Designing a minibinder against a Thiomonas DUF6471 domain-containing protein

The target was the DUF6471 domain-containing protein from Thiomonas, with this sequence: MLRNERNPGSADGRQAIDWEREARRIIKSLMVRHDCSAKRLSLLLELQGIEIESRALSNRINRGTFSFAFFLQIARCLNVDKVDVRAISRQ

The starting binder was: GVKEKRYVFSVEDAFKIHEVLKKIASGEKLSSEDKSILESFVVNIAKQNGLNSPEDYARILRKLISLVKKEGVKSTFLKFILESLQ

All structures and binding changes described here were predicted by computer, and none was observed experimentally.

1. The first variant made the binder substitutions G1S, V8I, S75N and L82F, and its predicted binding was stronger than that of the starting design. F82 kept the leucine's contact with target W19 and lay against target V85 instead of A87. A larger aromatic ring plausibly suited that hydrophobic surface, although no substitution was tested alone. S1 and I8 kept their predecessors' contacts, and N75 only grazed the target. This variant became the baseline.

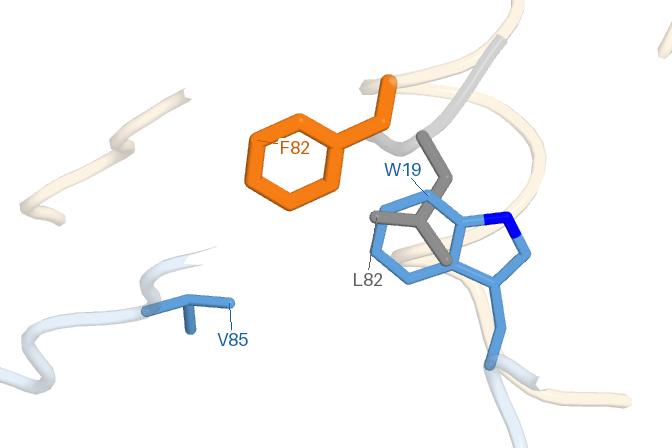
L82F beside target W19 and V85, with the old binder overlaid on the new pose; in the close-ups, old side chains are gray, new ones orange and target residues blue. Only one of the repeated predictions is pictured each time, with dashes for its possible hydrogen bonds; the text goes by what most predictions agree on, which may be fewer bonds.

2. The variant with F15Y, F77G and E83D was predicted to bind less strongly than the baseline. Y15 still rested on target L72, Q73 and R76, and added a hydrogen bond to the Q73 backbone. But glycine at 77 gave up nearly all contact with target F68, which binder F9 also lost, and D83 had no lasting contact. Uncovering F68 may have cost more than the hydrogen bond returned.

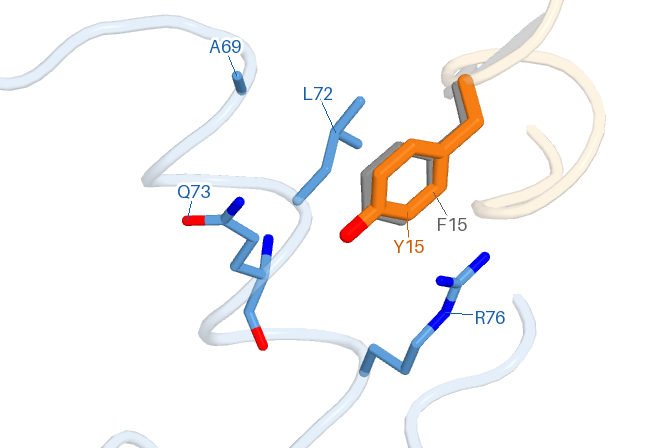
F15Y with target A69, L72, Q73 and R76.

3. With E4L, Y7F and L78M, computed binding strength seemed level with the baseline, which stayed in place. L4 lost the salt bridge to target R86, while F7 kept the backbone hydrogen bond to target V85. M78 held on to target W19 but left F68 and V85. New contacts, including binder I81 against target V85, may have compensated.

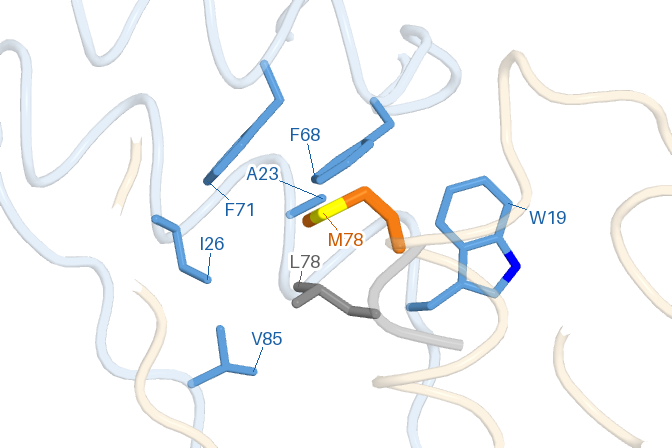
L78M among target W19, A23, I26, F68, F71 and V85.

4. When V2E and K3E were introduced, predicted binding was essentially unchanged, and the baseline stood. E2 still touched target I88 and gained a salt bridge to target R90, and E3 kept the backbone hydrogen bond to target S89. An ion pair between loops, probably exposed to water, may simply have been worth little.

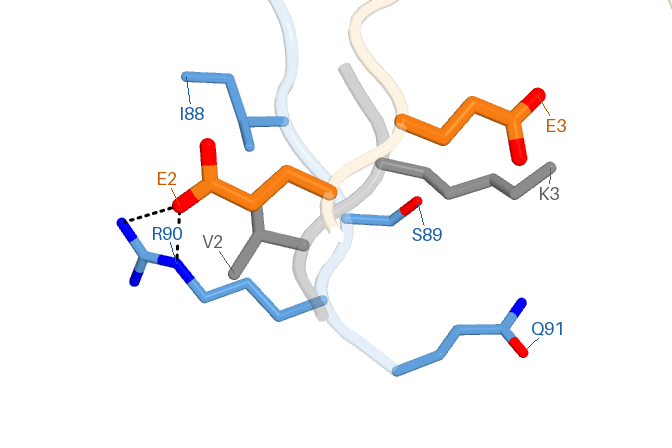
V2E and K3E near target I88, S89, R90 and Q91.

5. Taken together, F77L, F82Y and E83S appeared to disfavor binding in the prediction. L77 still met target F68, and S83 lost a faint contact with target W19. Y82 reached further than phenylalanine had, adding target E22, R86 and A87 and a hydrogen bond to the R86 backbone. These contacts did not explain the decline, though leucine may have covered F68 less well.

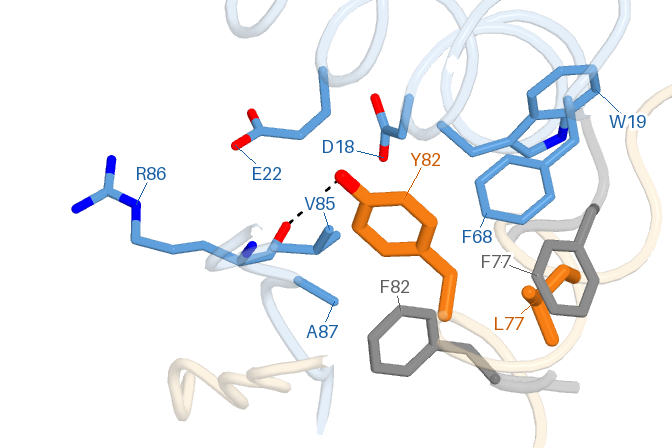
F82Y and F77L with target residues including W19, E22, F68 and R86.

6. Next came R6K, F9Q and E83L, with predicted binding far weaker than the baseline's. No reliable complex emerged. R6 had formed a salt bridge with target D84, and E83 had been marginal. F9, on the binder's strand, had paired its backbone with target V83 and set its ring against target F68, V83 and V85. A polar glutamine in that greasy site was the likeliest problem.

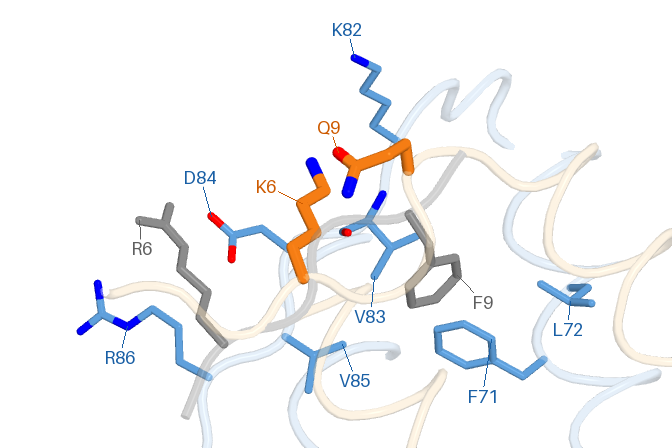
F9Q and R6K, overlaid on the earlier design's pose, with target residues including F71, L72, V83, D84 and V85.

7. The R6H and F9Y variant seemed, by prediction, to bind much less strongly than the baseline. Its placement on the target was uncertain. Tyrosine adds only a hydroxyl to F9, but burying that group without a partner is costly. Histidine would also have been a poor replacement for R6 opposite target D84, so either substitution could have contributed.

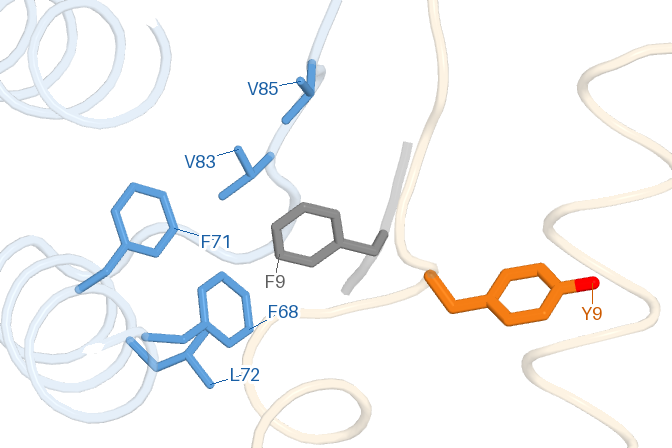
F9Y, overlaid on the earlier design's pose, with target F68, F71, L72, V83 and V85.

8. Predicted binding strength for the Y7I and A14R variant was far below the baseline's. Again there was no dependable binding mode. Y7 had bonded to target V85 through its backbone, which isoleucine could in principle do too. A14, in the first helix, had sat against target L72, where a long, charged arginine probably could not fit.

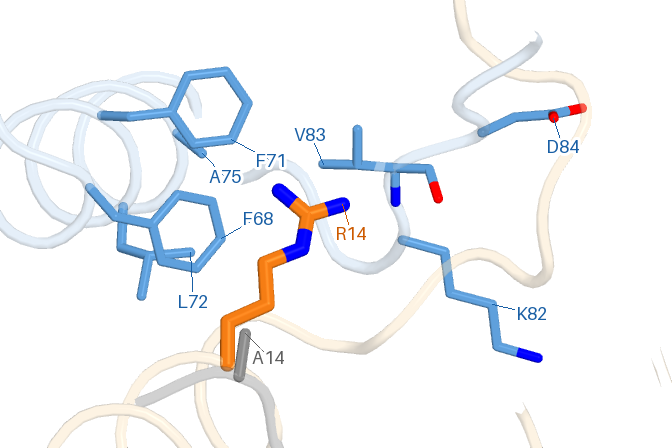
A14R, overlaid on the earlier design's pose, with target residues including F68, F71, L72 and V83.

9. When Y7F, F9L, V11R and F15N went in together, modelled binding was greatly weakened. The complex could not be predicted with confidence. Y7F had been tolerated in variant 3, which pointed to the others. They removed the F9 ring, put a charge where V11 had nestled against target A75 and V80, and replaced the F15 ring over target L72 with a small polar group.

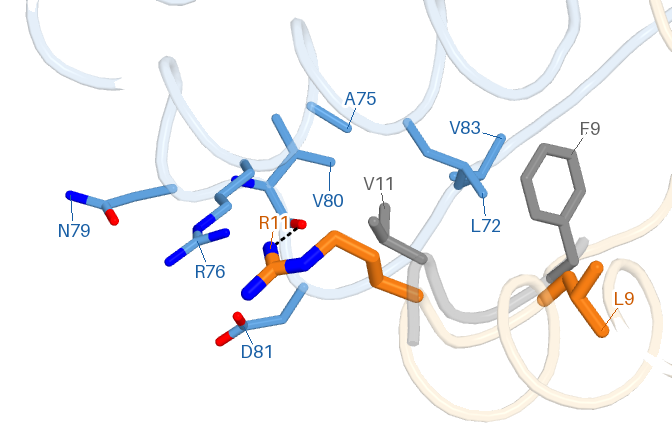
V11R and F9L with target residues including L72, A75, V80, D81 and V83.

10. As a set, K3Y, K79E and F82M were predicted to disfavor binding, so the baseline remained. Y3 lost the backbone hydrogen bond to target S89 and merely brushed target A87. In the fourth helix, E79 and M82 both still touched target W19, with M82 also meeting V85 and A87. Flexible methionine may have fitted less well than a ring, but the cause was not isolated.

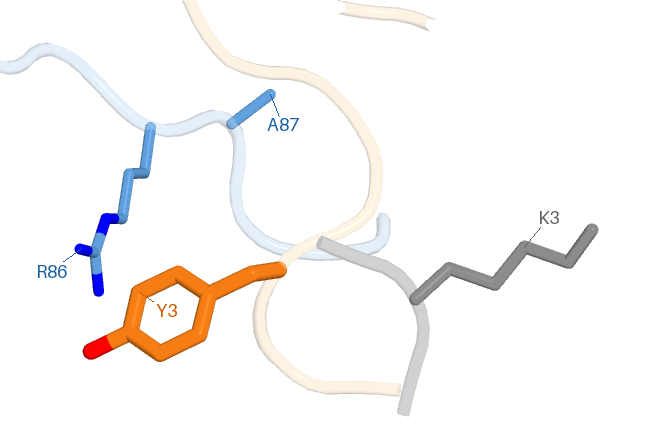
K3Y near target R86 and A87, with the old binder overlaid on the new pose.

11. For F15I, K70L and K74D, computed binding was weaker than the baseline's. Position 70 stayed off the interface, and D74, like the lysine, only skimmed target S67 and F68. The clearest change was that I15 kept target L72 but no longer reached Q73 or R76, suggesting that this helical face needed a broad side chain.

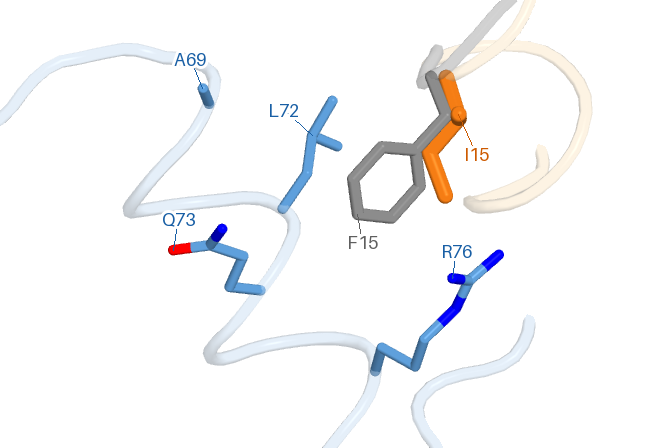
F15I with target A69, L72, Q73 and R76.

12. The V2E, K3E and F41E variant was predicted to bind more strongly than the baseline, and replaced it. E2 again paired with target R90 and E3 kept its backbone bond to target S89, while binder E4 lost its salt bridge to target R86. Since V2E and K3E had been neutral in variant 4, the difference lay with F41E, at least in their company. Yet position 41, in the second helix, made no persistent target contact before or after, so its effect was presumably indirect.

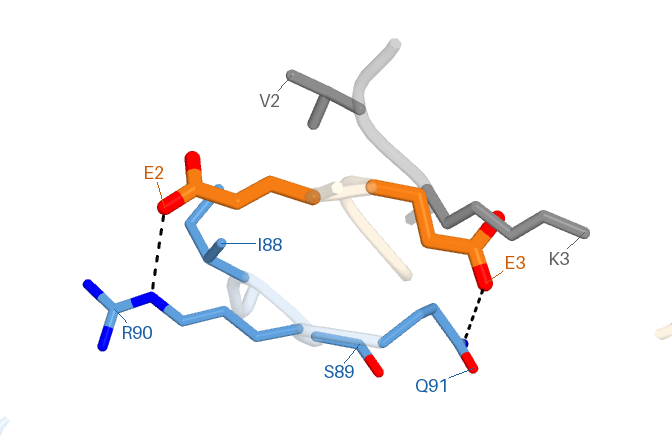
V2E and K3E alongside target I88, S89, R90 and Q91.

13. With E3K, E4I and I8V, predicted binding strength seemed level with the new baseline, and they were not kept. K3 preserved the backbone bond to target S89, and I4 stayed peripheral, as the glutamate had been. V8 retained target D84 but lost K82. Side-chain identity appeared to matter little here.

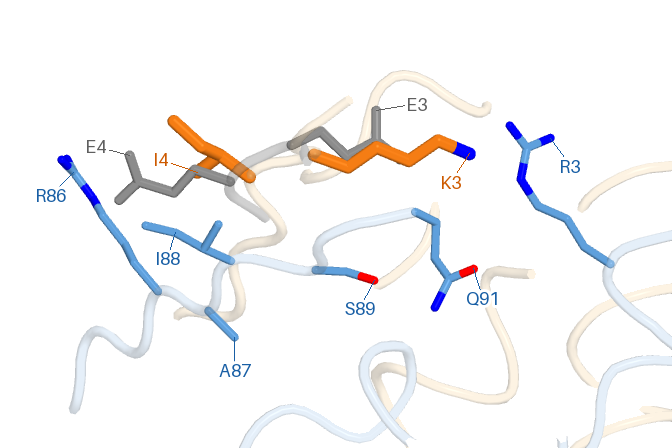
E3K and E4I with target residues including R86, A87, I88 and S89.

14. When K5R and Y7N were introduced, predicted binding improved, and this variant became the baseline. N7 kept the backbone bond to target V85. R5 lost the lysine's contacts with target A87 and S89, and binder E2 and E3 let go of target I88 and S89. Meanwhile binder H18 settled against target F68, and binder K74 formed a salt bridge with target E20. A better seating of the binder's body may have outweighed the looser tail.

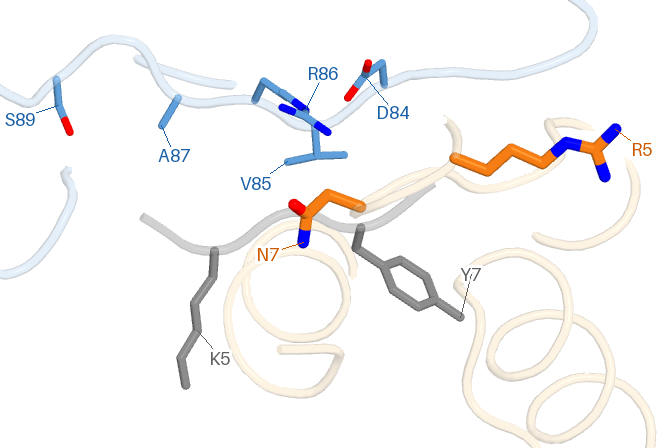
Y7N and K5R with target D84, V85, R86, A87 and S89.

15. In combination, N7I, F9H and L78A were predicted to disfavor binding heavily. No trustworthy arrangement was found. N7 had contributed a backbone bond, but the other substitutions struck hydrophobic anchors. Histidine made position 9 more polar, and alanine probably left a cavity where L78 had met target W19, A23, F68 and F71.

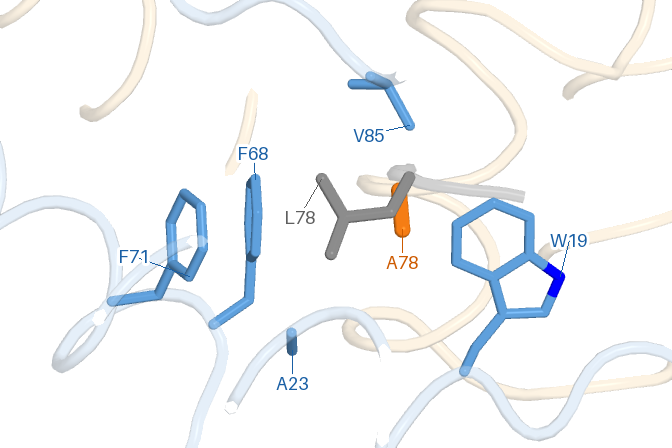
L78A, overlaid on the earlier design's pose, with target W19, A23, F68, F71 and V85.

16. For E12R, A14V and F15M, predicted binding was far weaker than the baseline's. The binder's position could not be established. E12 had formed a salt bridge with target R76, which an arginine would be expected to repel. V14 may have crowded target L72, and M15 removed the ring spanning target L72, Q73 and R76. Their separate effects were unknown.

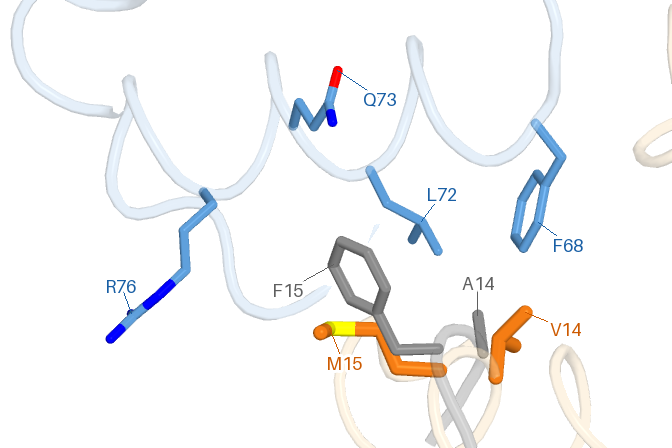
F15M and A14V with target F68, L72, Q73 and R76.

17. The N7Y and L78F variant was predicted to bind less strongly than the baseline. Y7 kept the backbone bond to target V85, and the tail regained its contacts. F78 added V85 to the leucine's partners, but binder F9 lost that residue, and binder K74 lost its salt bridge to target E20. The bulkier ring may have displaced its neighbors, or restoring tyrosine may have undone the earlier gain.

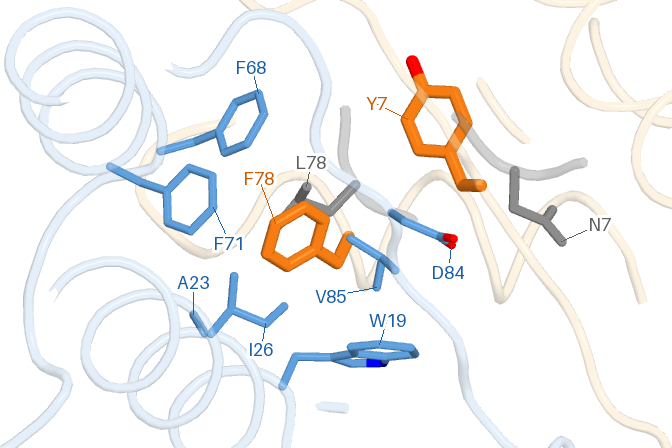
L78F and N7Y with target residues including W19, A23, F68, F71 and V85.

The best design was therefore variant 14, carrying G1S, V2E, K3E, K5R, Y7N, V8I, F41E, S75N and L82F. It had a confidently modelled interface and was predicted to bind far better than the starting design.

Its sequence was: SEEERRNIFSVEDAFKIHEVLKKIASGEKLSSEDKSILESEVVNIAKQNGLNSPEDYARILRKLISLVKKEGVKNTFLKFIFESLQ

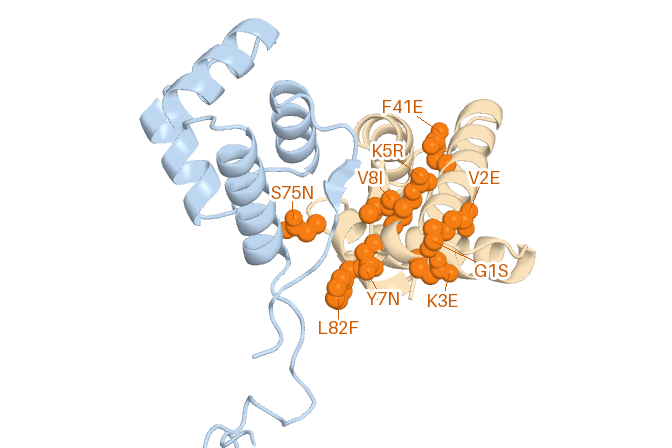
The final complex, with the target pale blue, the binder pale orange and side chains that differ from the start as orange spheres.

What did the predictions favor against this target? They favored backbone hydrogen bonds from binder positions 7, 9 and 11 to target V85, V83 and D81, supported by close hydrophobic packing. That meant phenylalanine at 9 against target F68, V83 and V85, a compact valine at 11, a small alanine at 14, and an aromatic ring at 15 across target L72, Q73 and R76. In the binder's fourth helix, F77, L78 and F82 covered the patch around target F68 and W19. Salt bridges from binder E12 to target R76 and from binder K74 to target E20 completed the best interface.

The predictions argued against polar groups at 9, charge at 11, bulk at 14, a positive residue at 12, and trimming 15, 77 or 78, although each warning came from combined substitutions. Extra tail contacts and extra hydrogen bonds were no guarantee of better predicted binding, and a position away from the interface could still matter.